# Fitting an antibody to a bacterial cold shock protein

The target is a bacterial cold shock protein of the CspA family, whose members are small beta-barrels known for binding single-stranded nucleic acids. The site lies mostly on its beta strands and includes an aromatic face, several acidic side chains and a loop bearing a methionine and a lysine.

Target sequence: MVKGSVKNWNADRGYGFIISDEGDDIFVNANDLHISLQKRGLREGDRVKFDIKTDMKGDRAVNVRLDV

Starting antibody Fv: VH: QVQLVQSGAEVKKTGSSVKVSCKASGYTSDLKYIHWVRQAPGQALEWMGHFLVIADEPKYNDKFKGRVTLTVDRSMSTAYMELSSLRSEDTAMYYCKTIEGNDVYWGQGTMVTVSS VL: DIVMTQSPDSLAVSLGERATINCKSSQSLFKSLTKINPLTWYQQKPGQPPKLLIYWADKLASGVPDRFSGSGSGTDFTLTISSLQAEDVAVYYCQNSRKLPITFGQGTKVEIK

Computed backbone of the complex, before any changes:
């Protein structure tokens, strides 16, 4: 599990970016939020934990949930 | 299979603008990014910027100092690159590019020739 | 900006012999979270768009002959053609996608000796 903070979240379009604790910008799609966040969504400044999925388009956060 | 078909060659005068289109078809997933890359004759490739389709948001190479405008018309599946205040050094082949899966797809290129 | 420098600028190799192209980045491309180097190799023939050869420094793209291979990590990368064929005459580019702006090497022209 990787940890980071939500940089921005656009609820209408269902996307955002997370800054990992290592300093990387990581894309997140609403479809890749853990079920606990599907209705809530993300908010700027949320502390999150997640897994990384990588393809040629870049990294994306998957299974994203709050880091409590 | 993804195909990117670009508009035809253009001959322009210095100080004018050019707008190149890139029509996407054959994709099996949502397009994420459309990139624009140019290549002057005999020169290396140069990244101009990209457009993140889901965000409706461009990012630019600062080298172009605001002369580049990237847009997407989702209803037409078409990306556009507009370069303003053309100079002779803007003479180049302009490519659009996207990624699906682990493959990269390039448009056929659009030659833009800028003369006084 | 990450500067990508290729060497040599041109290379003449006999058919069936090994061709080696180097690419050096001004900053490390290594992503510690994913353990990948987002370094891409393209082949470009006259009048054609670039063709993907290698992604993530060492992964062979679909449909690319296995005589092509990539290696390296961090700042030093290599494209190798183990046995040069006539159809491999082209210009080869490395590309950084670790950070924006996306940057390319200046290219290496490969010719038959």
């Amino acid at each position: 599990m990787v940890k980071g903070s939500v940089k921005n979240w656009n609820a209408d379009r269902g996307y955002g970016f997370i800054i990992s604790d290592e300093g990387d910008d990581i894309f997140v799609n609403a479809n890749d939020l853990h079920i606990s966040l599907q209705k809530r969504g993300l908010r700027e400044g949320d502390r999150v934990k997640f897994d990384i999925k990588t393809d040629m388009k870049g990294d994306r956060a998957v299974n994203v949930r709050l880091d409590v | 299979q993804v195909q990117l078909v670009q508009s035809g060659a253009e001959v322009k005068k210095t100080g004018s603008s050019v707008k190149v289109s890139c029509k996407a078809s054959g994709y099996t997933s949502d397009l994420k990014y459309i990139h624009w890359v140019r290549q002057a004759p005999g020169q290396a490739l140069e990244w101009m910027g990209h457009f993140l389709v889901i965000a409706d948001e461009p990012k630019y190479n600062d080298k172009f100092k605001g002369r580049v405008t990237l847009t997407v018309d989702r209803s037409m599946s078409t990306a556009y690159m507009e370069l303003s205040s053309l100079r002779s050094e803007d003479t180049a082949m302009y490519y659009c590019k996207t990624i699906e899966g682990n493959d990269v797809y390039w448009g056929q290129g659009t030659m833009v020739t800028v003369s006084s | 900006d990450i500067v990508m420098t290729q060497s040599p600028d041109s290379l003449a190799v006999s058919l069936g012999e090994r061709a080696t192209i180097n690419c050096k980045s001004s900053q490390s491309l290594f992503k510690s979270l994913t353990k990948i180097n987002p370094l891409t190799w393209y082949q470009q023939k006259p009048g054609q768009p670039p063709k993907l050869l290698i992604y993530w420094a060492d992964k062979l793209a679909s449909g690319v002959p296995d005589r092509f291979s990539g290696s390296g990590s961090g700042t030093d990368f290599t494209l190798t053609i183990s046995s040069l064929q006539a159809e491999d005459v082209a210009v080869y580019y490395c590309q950084n996608s670790r950070k924006l702006p996306i940057t390319f090497g200046q290219g290496t022209k490969v010719e038959i000796k």

All structures and binding outcomes here are computer predictions, not measurements. Residues are numbered sequentially along each chain, rather than by an antibody scheme. Each mutant is built on and compared with the parent, the best design so far.

## The aromatic face and its surroundings

At the start, CDR-H2 covers target Y15, F17 and F27 and reaches target R13. CDR-H3 and the light chain surround target M56, while light-chain K31 and R98 pair with target D59 and D24, respectively.

The first mutant, heavy-chain D30->I/L52->V/D56->G, is predicted to bind more loosely than the parent. Valine is one carbon shorter than leucine and no longer rests against target F17. Glycine cannot keep the salt bridge to target R13, and the new isoleucine finds no lasting partner. Heavy-chain Y33 picks up target K57, apparently too little to compensate. Either lost interaction could explain the result, and the parent stays.

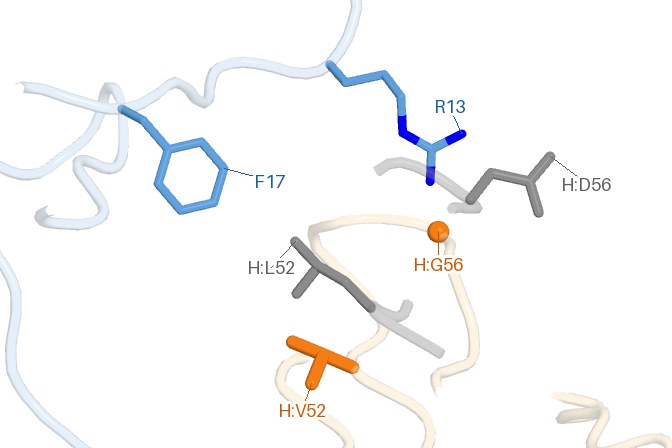
Heavy-chain D56->G/L52->V near target R13 and F17, with old side chains in gray, new ones in orange and target residues in blue. Each close-up shows one of several predicted models, with close polar atoms joined by dashes; a bond that most other predictions lack is treated as absent in the text.

For heavy-chain D30->L, the prediction is essentially no change in affinity. The aspartate only grazes target K57, and the leucine only grazes target N29 and N31. Elsewhere, light-chain L33 leaves target E22. Heavy-chain position 30 seems to contribute little in this parent, and the mutation is not kept.

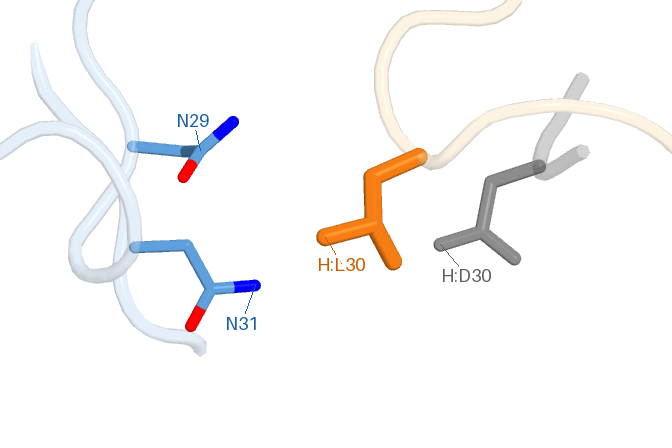
Heavy-chain D30->L beside target N29 and N31, with the old binder overlaid on the new pose.

The mutant combining heavy-chain L52->W/D56->E with light-chain K31->T is expected to bind far less strongly. It has no reliable modelled placement, so its contacts cannot be read. The original residues meet target F17, R13 and D59, respectively. Tryptophan may be too bulky, and threonine lacks the charge for a salt bridge, but these are inferences. The parent stands.

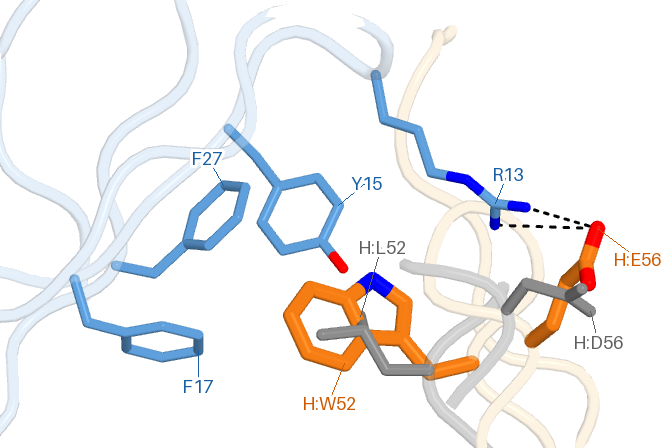
Heavy-chain L52->W/D56->E with target R13, Y15, F17 and F27.

With heavy-chain D56->E and light-chain Y55->R, the modelled association is about as strong as in the parent. Glutamate preserves the salt bridge to target R13 and also lies against that side chain. Arginine contacts target M56 as the tyrosine did, plausibly through its hydrocarbon stem. Both replacements appear to do the old job, and neither is carried forward.

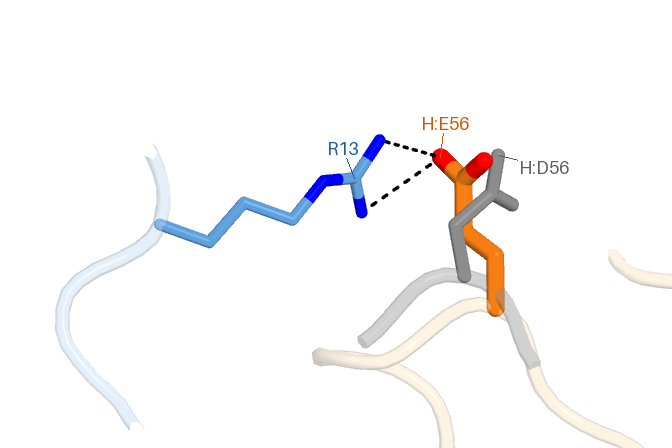
Heavy-chain D56->E next to target R13.

Given heavy-chain S29->Q/N102->S and light-chain L33->K, the antibody is predicted to bind less avidly. The glutamine gains a hydrogen bond to target K57, and the lysine a salt bridge to target E22. However, the lysine gives up the leucine's contacts with target D24 and I52, the serine only skims target M56, and heavy-chain V104 loses that methionine. The new polar bonds may not repay the lost packing, and the mutant is dropped.

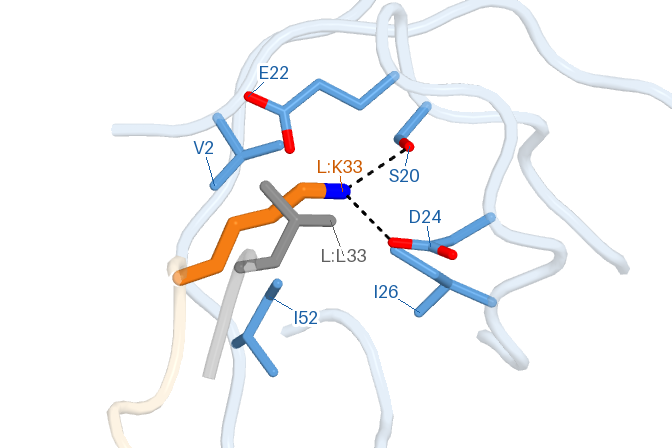
Light-chain L33->K among target V2, S20, E22, D24, I26 and I52.

## In and around CDR-H1

Heavy-chain L31->M/G101->A comes out tighter than the parent in the prediction. The leucine had no stable contact, whereas the longer, flexible methionine settles against target F27, K57 and G58, linking the aromatic face to the loop. The alanine brushes target D55, M56 and K57, where glycine brushed only M56. The methionine is the more visible change, but either mutation could contribute. Both enter the new parent.

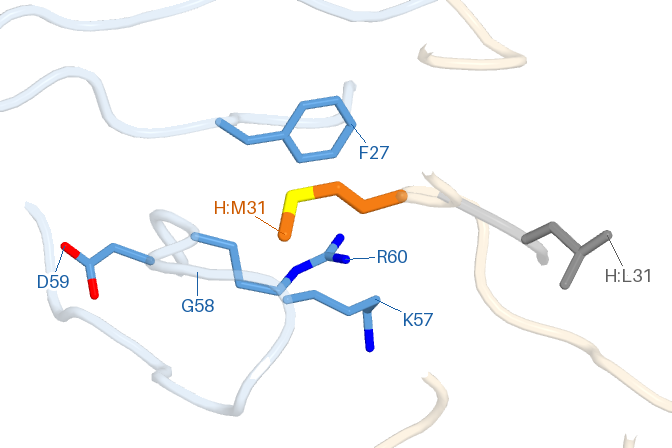
Heavy-chain L31->M with target F27, K57, G58, D59 and R60, with the old binder overlaid on the new pose.

For heavy-chain S29->Q/I54->W with light-chain L33->Y, the predicted outcome is a loss of affinity. The glutamine again bonds to target K57, and the tyrosine keeps the leucine's contacts with target V2 and I52. Tryptophan still covers target Y15 and F27 but loses the isoleucine's backbone hydrogen bond to target R13.

Nearby, heavy-chain D30 loses the hydrogen bond to target N29 and the salt bridge to target R60 that it makes in this parent. The large indole may be displacing neighboring loops. None of these mutations is kept.

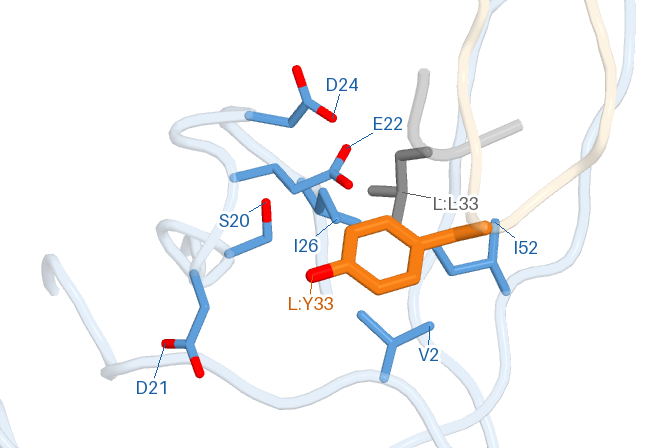
Light-chain L33->Y among target V2, S20, D21, E22, D24, I26 and I52.

The mutant with heavy-chain I34->F/P58->A and light-chain F30->Y is expected to bind more strongly. None of these positions holds a lasting target contact before or after, and heavy-chain M31 even loses target G58, so the contacts do not explain the gain. An effect on loop shape is possible. All three mutations are carried forward.

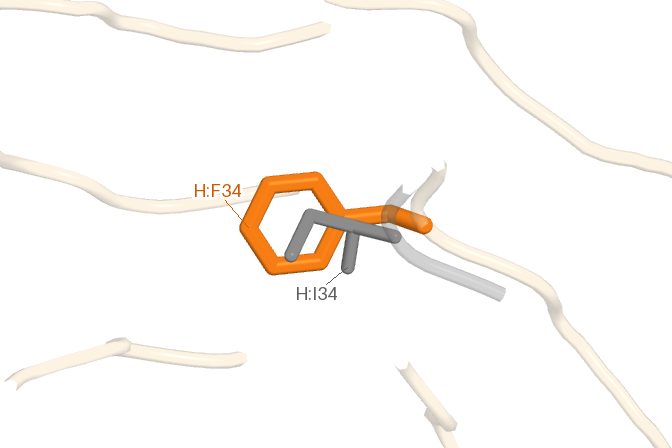
Heavy-chain I34->F, with no target residue close enough to draw.

In the heavy-chain K32->F mutant, the computed association is stronger than in the parent. Although this lysine lay against target K57 in the starting design, it has no steady contact by now, and neither does the phenylalanine. Heavy-chain D30, however, gains packing against target F27. The ring may help position CDR-H1, or removing a positive charge near target K57 may help. This becomes the parent.

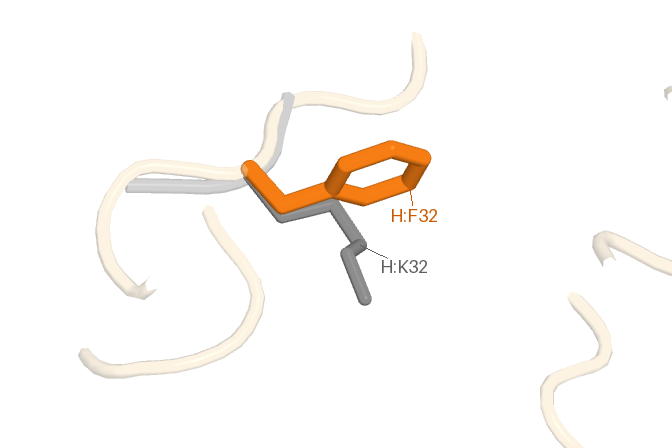
Heavy-chain K32->F, with no target residue within drawing distance.

## The M56 loop and the neighboring strands

With heavy-chain Y33->L/I54->T/N102->G, the antibody is predicted to bind far less avidly, and no trustworthy pose emerges. In the parent, the tyrosine only grazes target F17 and K57, but the isoleucine covers target Y15 and F27. The asparagine lies against target D55 and M56 and hydrogen-bonds to the M56 backbone. Smaller residues may undermine both patches at once, and the mutant is discarded.

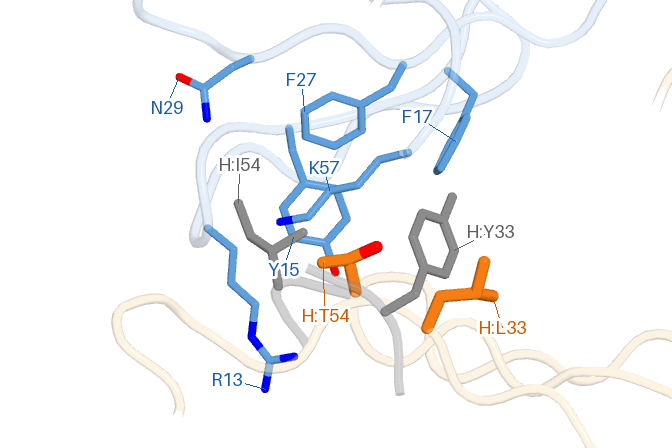
Heavy-chain I54->T/Y33->L with target R13, Y15, F17, F27, N29 and K57.

Heavy-chain I54->D/D56->E/N102->R is modelled as much looser than the parent. Aspartate keeps target F27 but loses Y15 and the backbone bond to R13, consistent with a charge being a poor match for aromatic rings. Arginine scarcely reaches target M56, which also loses heavy-chain V104 and light-chain L52, despite gaining light-chain W56. The glutamate retains its salt bridge and was tolerated earlier, making it the least likely culprit. The parent stays.

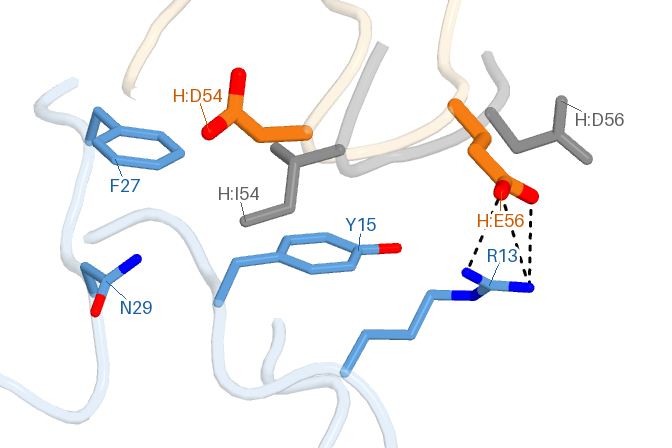
Heavy-chain I54->D/D56->E beside target R13, Y15, F27 and N29.

For heavy-chain A101->G with light-chain T34->E, the prediction is reduced affinity. In this parent, the alanine shares a backbone-to-backbone hydrogen bond with target M56. Glycine loses it, perhaps through added flexibility. The glutamate presses against target T54 and D59, which threonine only brushed, and brings a negative charge near target D24 and D59. Either effect could hurt, and neither mutation is kept.

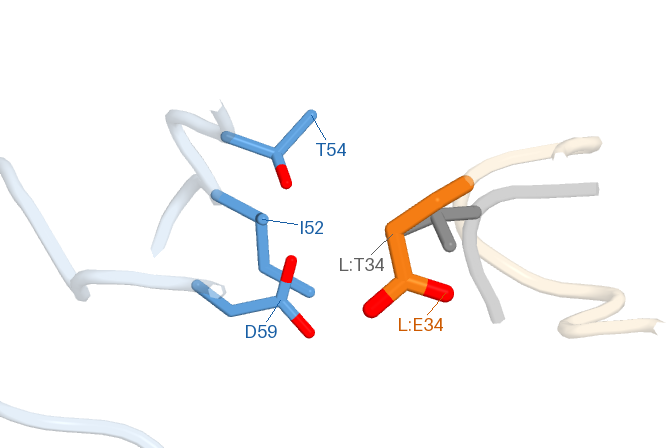
Light-chain T34->E near target I52, T54 and D59.

The mutant pairing heavy-chain L52->V with light-chain T40->Y is expected to bind much less strongly. Valine again loses target F17, while tyrosine, like threonine, hardly meets target M56. CDR-H1 contacts also shift: heavy-chain F32 and Y33 gain target K57, but heavy-chain D30 loses target F27, N29 and R60. The shorter valine or the bulkier tyrosine may alter how the antibody sits. The parent is retained.

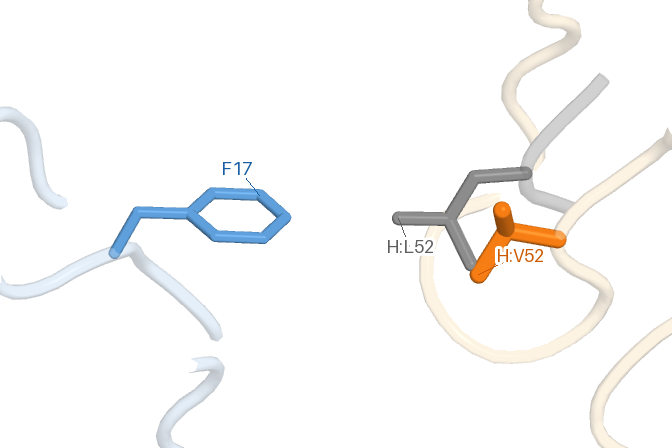
Heavy-chain L52->V beside target F17.

## The acidic patch and CDR-H3

In the light-chain R98->S mutant, the modelled association is weaker than in the parent. Short, neutral serine loses the salt bridge to target D24 and finds no other partner. Light-chain L33 gains contact with that aspartate, and heavy-chain N102 loses target D55. As a lone mutation, this is good evidence for the arginine, which stays.

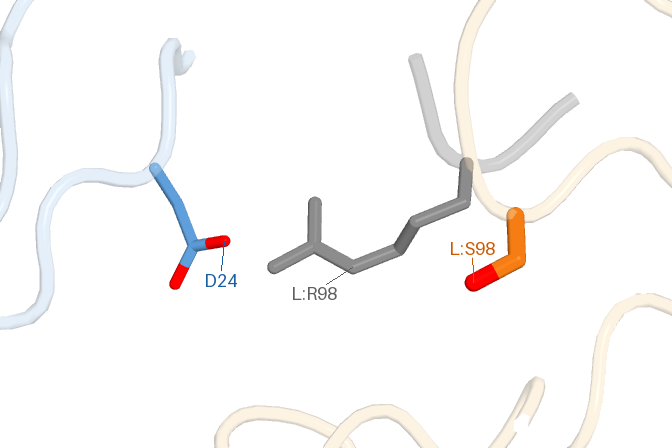
Light-chain R98->S near target D24.

With heavy-chain L52->F/A101->L/N102->D, the antibody is predicted to bind less avidly. Phenylalanine keeps target F17 and adds F27. In CDR-H3, however, both hydrogen bonds to the target M56 backbone disappear, and the aspartate lies against M56 but no longer D55. Unlike asparagine, a charged aspartate side chain cannot donate a hydrogen bond. These losses may outweigh the extra aromatic contact, and the mutant is set aside.

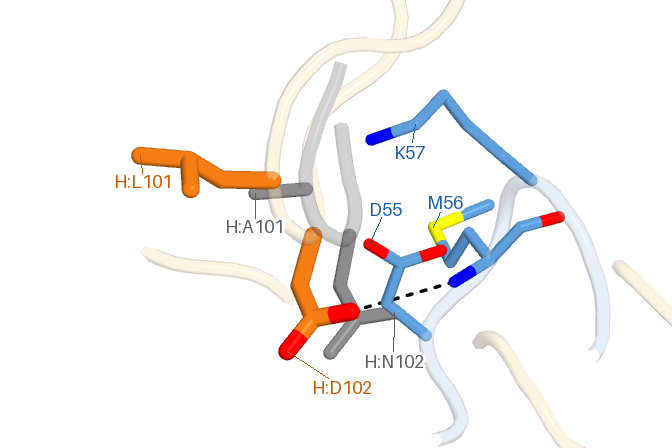
Heavy-chain N102->D/A101->L with target D55, M56 and K57.

Light-chain I36->V is predicted to be practically indistinguishable from the parent. Trimming one carbon removes a marginal contact with target T54, while light-chain T34 gains that residue and light-chain K31 gains target D24. The extra carbon seems dispensable, but with no advantage to valine the parent stays.

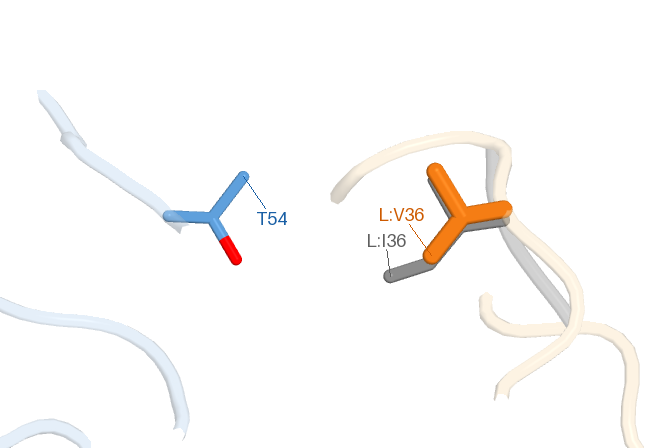
Light-chain I36->V next to target T54.

For light-chain K31->S, the predicted outcome is a loss of affinity. The salt bridge to target D59 disappears, and serine makes no lasting contact. Light-chain L33 and T34 gain target D24 and T54, respectively, but this packing apparently cannot replace the charge pair. The lysine is kept.

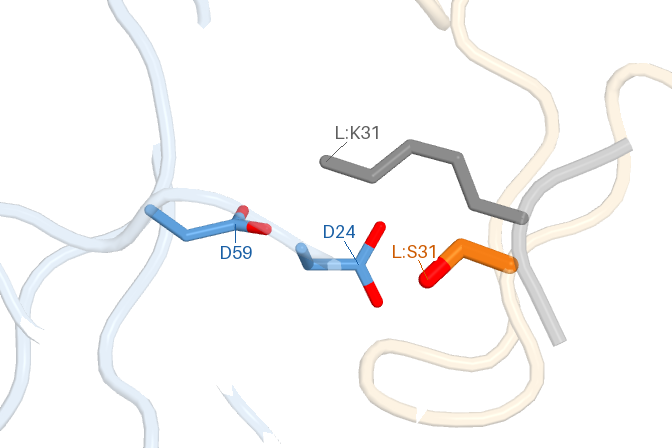
Light-chain K31->S near target D24 and D59.

## The whole interface

The best design carries heavy-chain L31->M/K32->F/I34->F/P58->A/G101->A and light-chain F30->Y. It is predicted to bind far better than the starting antibody, with a confidently modelled interface.

Final sequence: VH: QVQLVQSGAEVKKTGSSVKVSCKASGYTSDMFYFHWVRQAPGQALEWMGHFLVIADEAKYNDKFKGRVTLTVDRSMSTAYMELSSLRSEDTAMYYCKTIEANDVYWGQGTMVTVSS VL: DIVMTQSPDSLAVSLGERATINCKSSQSLYKSLTKINPLTWYQQKPGQPPKLLIYWADKLASGVPDRFSGSGSGTDFTLTISSLQAEDVAVYYCQNSRKLPITFGQGTKVEIK

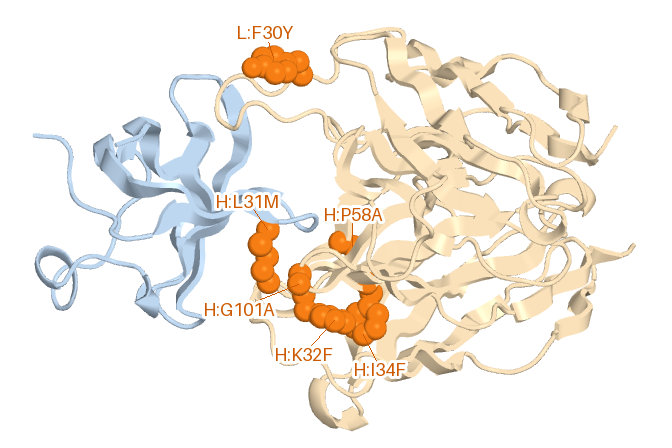
The final complex, with the target in pale blue, the binder in pale orange and side chains that differ from the start as orange spheres.

On the target's aromatic face, the predictions favor medium-sized hydrophobic side chains: heavy-chain L52 on F17, I54 on Y15 and F27, and M31 between F27 and K57. Acids border this patch, with heavy-chain D30 meeting target N29 and R60, and aspartate or glutamate at heavy-chain 56 meeting target R13. Just off the interface, phenylalanine is favored over lysine at heavy-chain 32.

Around target M56, they favor a largely hydrophobic pocket of heavy-chain I99 and V104 with light-chain L52 and Y55, while heavy-chain A101 and N102 hydrogen-bond to the target backbone. At target D59 and D24, they favor the long positive side chains of light-chain K31 and R98, each supported by a single mutation.

The predictions argue against removing those charges and, less directly, against an acid at light-chain 34. Every replacement of heavy-chain L52, I54 or N102, or of light-chain L33, also comes with weaker predicted binding, though always alongside other mutations. The favored binder keeps their close fit and avoids trading it for extra bulk or a new polar contact.